Client: The surface the binder covers lies on a Beta-lactamase-inhibitor-like PepSY-like domain-containing protein from Selenomonadaceae, and the starting binder is a nanobody. Numbers run sequentially along each chain.

Target: MKREMILMKKWIPSLAVGAALTMSTTICAAAVPSSALVAGGIEYGASADYVQQVYGTPTEVETKHHSLWNGEVTEYEYGDSFELKFVDGYVRHIEISRHNGIKTAAGIEVGSTLDAVKVAYGEPDKIRGDKYIYYCDEDKSIGLVFEIENNKVDEIEMGYLD

Starting nanobody: EVKLVESGGGLVQPGGSLRLSCAASGSISRFIRAGWYRQTPGKQRDLVADIGLAGFTNYGDSVKGRFTISRDNTKNTVYLQMNSLKPEDTAVYYCYGKTNTGEDYWGQGTQVTVSS

Here is the predicted structure of the unmutated complex.
Amino acid sequence: MKREMILMKKWIPSLAVGAALTMSTTICAAAVPSSALVAGGIEYGASADYVQQVYGTPTEVETKHHSLWNGEVTEYEYGDSFELKFVDGYVRHIEISRHNGIKTAAGIEVGSTLDAVKVAYGEPDKIRGDKYIYYCDEDKSIGLVFEIENNKVDEIEMGYLD
Amino acid sequence: EVKLVESGGGLVQPGGSLRLSCAASGSISRFIRAGWYRQTPGKQRDLVADIGLAGFTNYGDSVKGRFTISRDNTKNTVYLQMNSLKPEDTAVYYCYGKTNTGEDYWGQGTQVTVSS
């Protein structure tokens, strides 16, 4: 049957077959654990009180309605490049938008190479334009996003995905 | 729907130890906070300890250094090791979880009594 022969063809370049089969199975089955959602010593789900214990008074605080997160969101900015978004007093989104010394738990920062990102987190689950996306859940609502420009990290986001 | 069931409470002498367990009927991997609150008669529930997805812990001031929280996502269980217990630790202890979507879950509570 011609259709069943295609099955075999799609895995023959997988010479890689052992590796691709094992790698494909591992890649398909594995997600980035939620425990990896840490930046600058702040975990996803940390309390606002804990954040202020670590970083002190934010440079700026703003509260606004966010339709996608269905509620009121409070944003803390530290300087102009480290932003934390809270729902009900808990961190739901972390953004690093410049090289400022703040790193993910795996040591990735703005300015890291794409290769370093892949060493730390593996192949992305999805690439959308310049965004390399790693999901933490099957619903694809929480994850890690690296914006890549000129083969380097230009921005890091983690937590609730837009 | 997740149900939380506490165990390990009881009567213990001052200076003693107890280990509380909270078994969940479903996955706790989505709990951004999981932990324990306690309530004494006539008072509101107070945070005892909680632990996040990355293992960052938060403790009430009166229990720091004496209590240790942990979670085991593979067993869907949260633990509280209570050492150097004092009469002031006498309370009903409630297991607590907050999900990544903002939902709160509470156990029915387990009594801890520290008395001679």

What does that surface look like?

Consultant: It centres on a target loop, V38 to S47, flanked by helix residues S34, S35, Y50 and Q53 and by strand residues Y90 and R92. It offers an acid (E43), aromatic rings (Y44, Y90) and small polar spots. The structures and the outcomes we discuss are all computed; no laboratory measurement supports them.

In the starting model, the binder's CDR1 places I32 on the target's Y44 and G45, and R33 pairs its charge with E43. CDR2 lies along the loop and the nearby helix, while CDR3 reaches Y90, R92 and I142.

Client: The first step makes two CDR1 mutations, I32->V and R33->K. What is at stake?

Consultant: I32 packs against the target's Y44 and G45; R33 forms a salt bridge with E43 and rests on Y90. With both changed, the modelled interface deteriorates sharply, and no reliable placement emerges. Lysine keeps the positive charge, so losing charge can't be the reason; the smaller valine may fill less space. The template stays as it was.

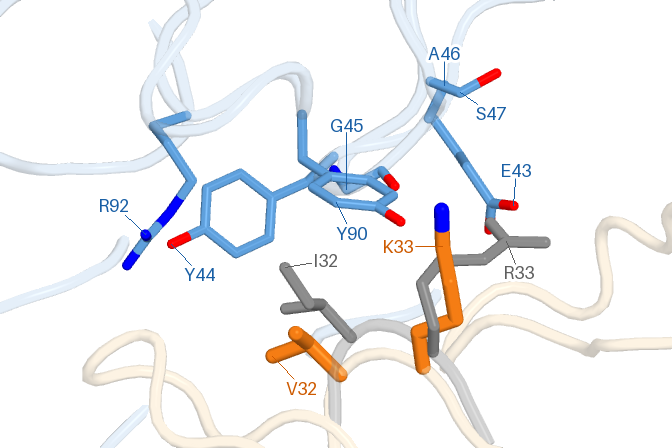
I32->V and R33->K with target residues E43, Y44, G45 and Y90; old side chains are gray, new ones orange and the target's blue. The close-ups each come from a single predicted structure, whose polar contacts are dashed; the description keeps to bonds found in a majority of the models.

Client: The next step pairs I32->A with L53->V, in CDR2.

Consultant: L53 packs on the target's S34 and Y44, and its backbone hydrogen-bonds to E43. I32 has the Y44 and G45 contacts already described. The modelled interface again deteriorates badly, without a dependable pose. Both replacements are smaller, which probably means less packing. The template is retained.

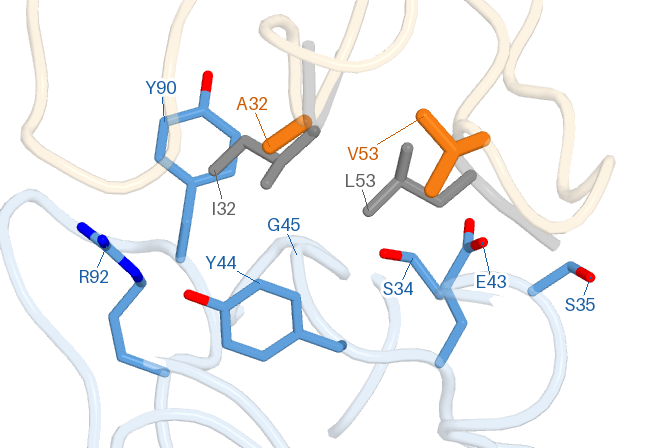
I32->A and L53->V with target residues S34, E43, Y44 and G45.

Client: What about I32->T together with G52->F?

Consultant: G52, in CDR2, only grazes the target's E43, while I32 covers Y44 and G45. This step sharply worsens the modelled interface, and the binder's position becomes uncertain. A large ring in place of glycine may crowd the loop. The template doesn't change.

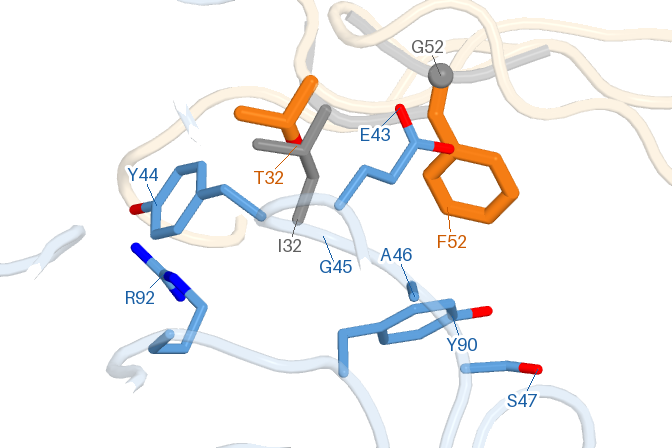
I32->T and G52->F with target residues E43, Y44 and G45.

Client: Now F56->Y in CDR2, with N100->G in CDR3.

Consultant: F56 covers the target's V38, G41, E43 and Y50. N100 packs on I142, and its backbone hydrogen-bonds to R92. Together the mutations make the modelled interface much worse, with no trustworthy pose. Glycine has no side chain to set against I142, a plausible part of the loss. The template stands.

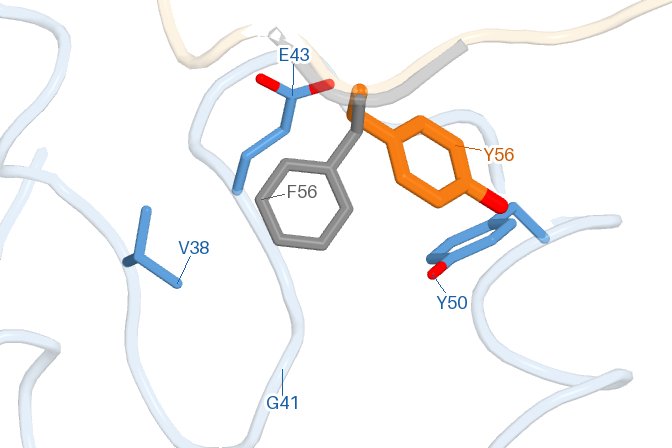
F56->Y with target residues V38, G41, E43 and Y50.

Client: R30->S and T101->L sit at quieter positions. Does that matter?

Consultant: R30, in CDR1, has no steady target contact, and T101, in CDR3, makes only marginal contact with the target's R92. Even so, the modelled interface deteriorates heavily and the placement is lost. The contacts don't explain why. The template is kept.

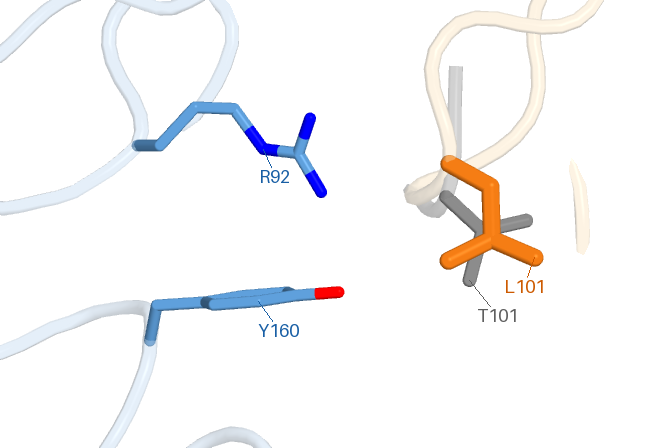
T101->L with target residues R92 and Y160.

Client: The next step tries L53->F and N100->T.

Consultant: L53 lies on the target's S34 and Y44, and N100 meets I142 and R92. A steep deterioration in the modelled interface follows, and no pose can be relied on. Phenylalanine is bulkier than leucine and may not fit here. The template is unchanged.

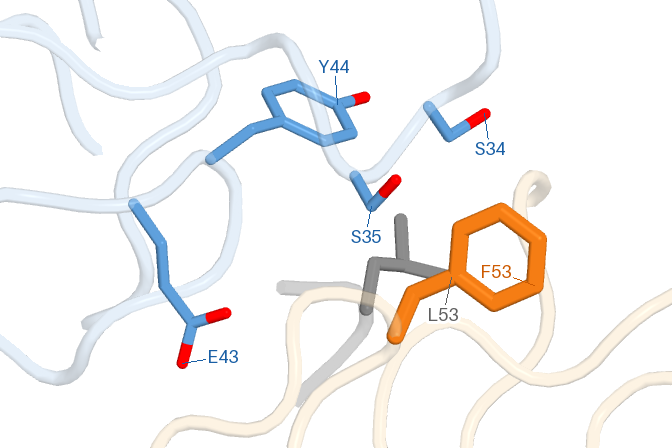
L53->F with target residues S34, S35, E43 and Y44.

Client: And two CDR3 mutations, K98->R with N100->D?

Consultant: K98 packs on the target's Y90; N100 has the I142 and R92 contacts. The modelled interface deteriorates severely, again without a settled pose. Arginine preserves the charge of lysine, and an acid near R92 looks reasonable on charge alone, so the contacts leave this result unexplained. We keep the template.

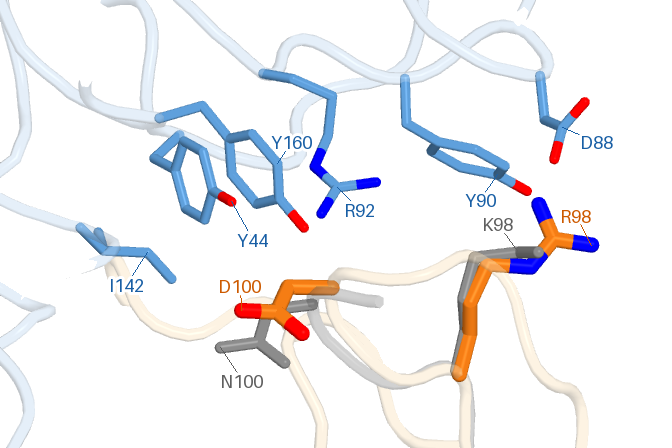
K98->R and N100->D with target residues Y90, R92 and I142.

Client: I32->L is a gentler swap, and it comes with G52->S.

Consultant: I32 still faces the target's Y44 and G45, with G52 at the edge of E43. The outcome is a large deterioration of the modelled interface and an unresolved pose. Leucine is as large as isoleucine, so bulk alone can't account for it; side-chain shape may matter, or the serine may. The template remains.

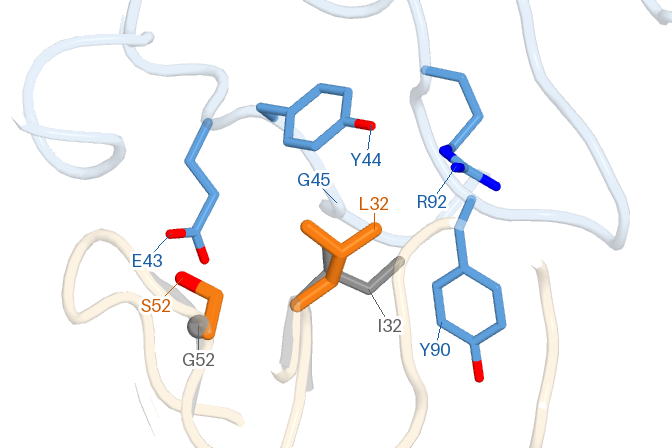
I32->L and G52->S with target residues E43, Y44 and G45.

Client: Next, A54->T and F56->Y, both in CDR2.

Consultant: A54 packs on the target's S35 and E43 and adds a backbone hydrogen bond to E43. F56 spreads over V38, G41, E43 and Y50. Here too the modelled interface worsens greatly, and its geometry can't be trusted. Threonine is larger than alanine and could crowd that spot. The template carries on.

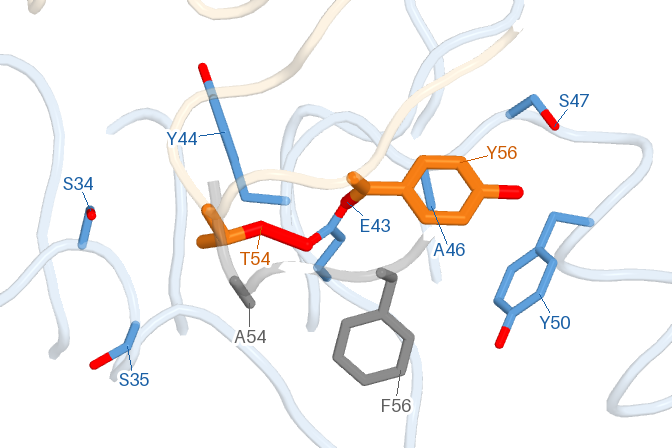
A54->T and F56->Y with target residues S35, E43 and Y50.

Client: What happens with L53->T and A54->S?

Consultant: These neighbours pack on the target's S34 and Y44 (L53) and on S35 and E43 (A54), and each gives E43 a backbone hydrogen bond. The modelled interface deteriorates strongly, leaving no firm pose. Threonine is shorter than leucine and may reach less of the surface. The template holds.

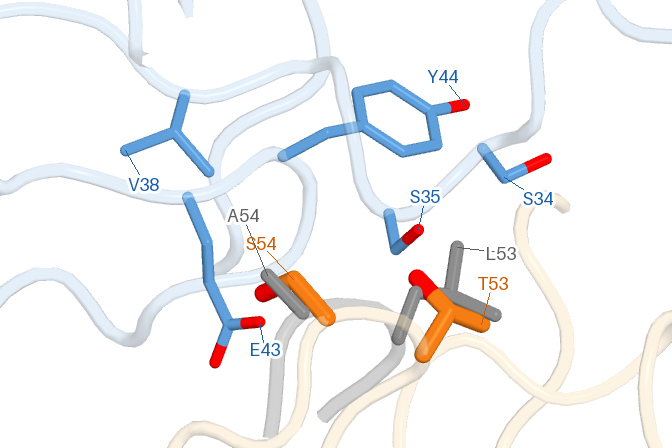
L53->T and A54->S with target residues S34, S35, E43 and Y44.

Client: R33->K returns, now with F56->T.

Consultant: R33 carries the salt bridge to the target's E43, and F56 packs across V38, G41, E43 and Y50. Changing both leaves the modelled interface far worse and the binder without a clear position. Threonine lacks the aromatic ring and much of its packing surface, a likely contributor. The template is not replaced.

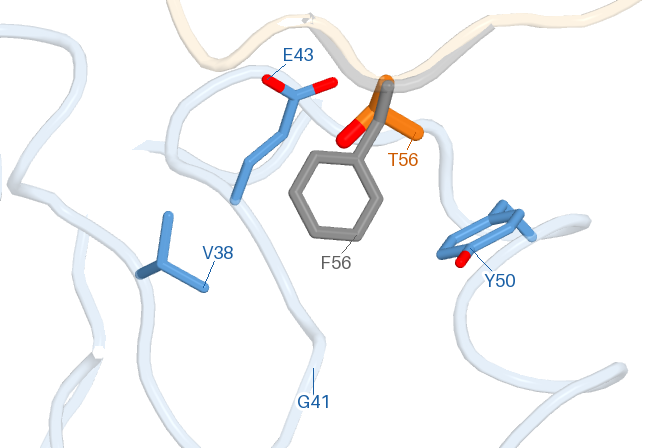
F56->T with target residues V38, G41, E43 and Y50.

Client: G52->Y and N100->T?

Consultant: G52 touches the target's E43 only lightly; N100 packs on I142 and hydrogen-bonds to R92 through its backbone. The modelled interface suffers another large deterioration, with the pose undefined. Tyrosine is far larger than glycine and may clash. The template stays in place.

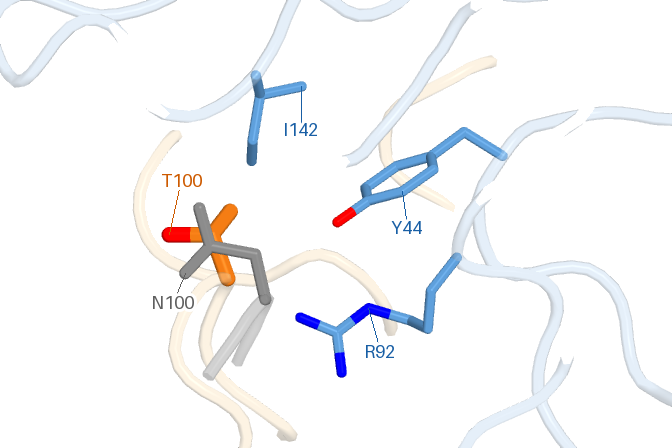
N100->T with target residues Y44, R92 and I142.

Client: The next step takes N58->E in CDR2 and K98->I in CDR3.

Consultant: N58 has no steady target contact, and K98 packs on the target's Y90. This time the modelled interface improves clearly. E58 now hydrogen-bonds to both the side chain and the backbone of S47 and packs on Y50. I98 keeps the Y90 packing, and the unchanged N100 gains a hydrogen bond to Y44 and packs on it. An acidic side chain suits hydrogen bonding to a serine, but the step can't divide the credit between its two mutations. Both enter the template.

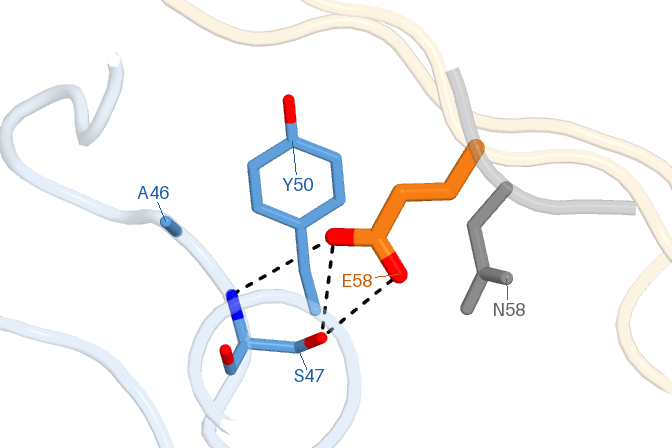
N58->E with target residues A46, S47 and Y50.

Client: From that template, consider R33->S and A54->L.

Consultant: R33 holds the salt bridge to the target's E43 and packs on G45 and Y90; A54 sits on S35 and E43. The modelled interface deteriorates drastically, and a confident placement disappears. Serine has no charge to pair with E43, which probably hurts. E58 and I98 stay in the template; these two mutations don't join them.

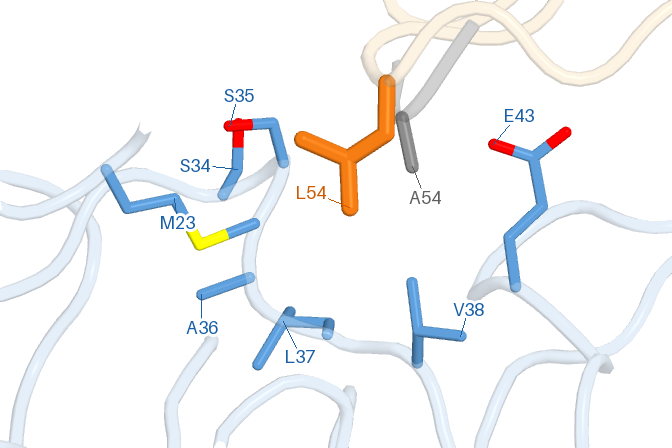
A54->L with target residues S34, S35, V38 and E43.

Client: L53->Q and T57->A come next, both in CDR2.

Consultant: In the current template L53 keeps its backbone hydrogen bond to the target's E43, while T57 has no steady contact. The modelled interface improves, again clearly. Q53 retains that bond and packs on S34; A57 comes only marginally near Y50. The pose shifts, and F56 gives up its packing on Y50. Polar glutamine may suit the serine, though such modest contact changes don't fully explain the gain. Both mutations are carried forward together.

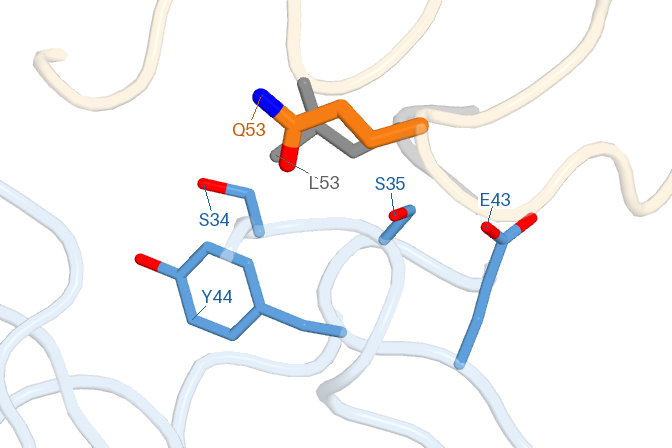
L53->Q with target residues S34, S35, E43 and Y44.

Client: Now Q53->I, with E58->N restoring the starting residue at 58.

Consultant: The binder's Q53 packs on the target's S34, and E58 hydrogen-bonds to S47 and packs on Y50. The modelled interface deteriorates sharply. I53 still packs on S34, adds S35 and keeps the backbone bond to E43. N58 keeps Y50 and hydrogen-bonds to the target's Q53, but the S47 bonds are gone. Elsewhere, F56 loses its backbone bond to E43 and N100 its packing on I142. Losing the acid at 58 may contribute. The template is unaltered.

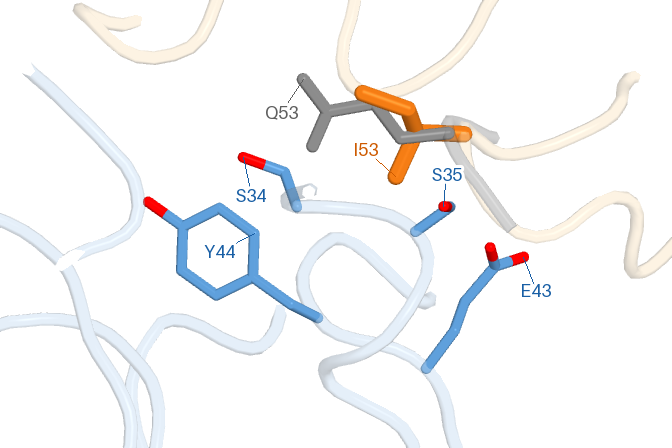
Q53->I with target residues S34, S35, E43 and Y44.

Client: And A54->L with E58->Y?

Consultant: A54 packs on the target's S35 and E43; E58 holds S47 and Y50. The modelled interface becomes much worse as the pose shifts. L54 now packs on V38 and keeps its backbone bond to E43, while Y58 packs on the target's D49, Y50 and Q53. The binder's Y37 gains a hydrogen bond to Y90, and its Q53 gains contacts with S35. Against that, I32 and R33 lose Y90, and R33 also loses its bond to the G45 backbone. The larger side chains may force the shift. The template stays.

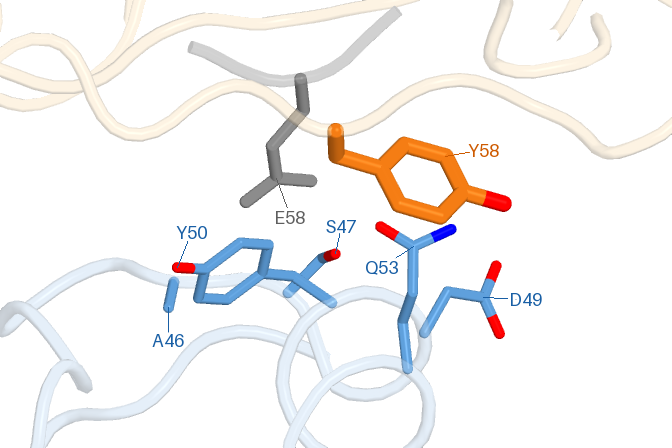
E58->Y with target residues S47, D49, Y50 and Q53.

Client: Which design is best overall?

Consultant: The template carrying N58->E, K98->I, L53->Q and T57->A. Its modelled interface is far better than the starting one, and its predicted pose is confident.

Final nanobody: EVKLVESGGGLVQPGGSLRLSCAASGSISRFIRAGWYRQTPGKQRDLVADIGQAGFAEYGDSVKGRFTISRDNTKNTVYLQMNSLKPEDTAVYYCYGITNTGEDYWGQGTQVTVSS

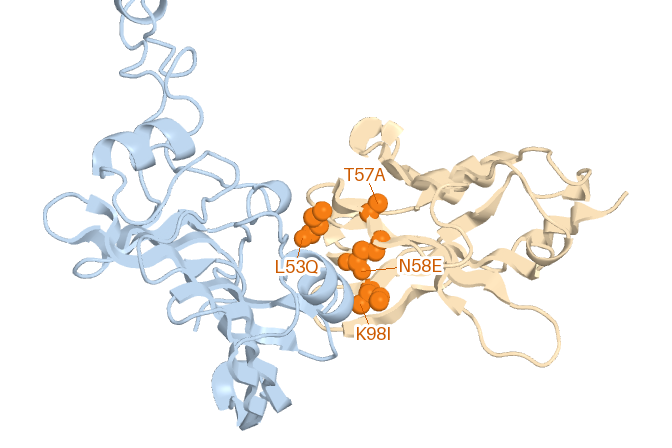
The whole final complex, with the target pale blue, the binder pale orange and the side chains that differ from the start as orange spheres.

Client: So what does this target want from a binder?

Consultant: The predictions favor arginine at 33, pairing with the target's E43 and packing on G45 and Y90; lysine and serine there both sit in failed pairs. They favor isoleucine at 32 against Y44, G45, Y90 and R92, since V, A, T and L all come with losses. At 54 a small alanine is favored over S, T or L, and at 56 phenylalanine over Y or T.

Position 58 favors glutamate, which reaches S47 and Y50. Glutamine is favored at 53, isoleucine at 98 on Y90, and asparagine at 100, near Y44, I142 and R92. It seems wise to avoid bulk at 52 and 54 and to leave R30 and T101 alone, though the contacts don't say why for those last two. Every step changes two residues at once, so each of these preferences is a lead, not an isolated effect.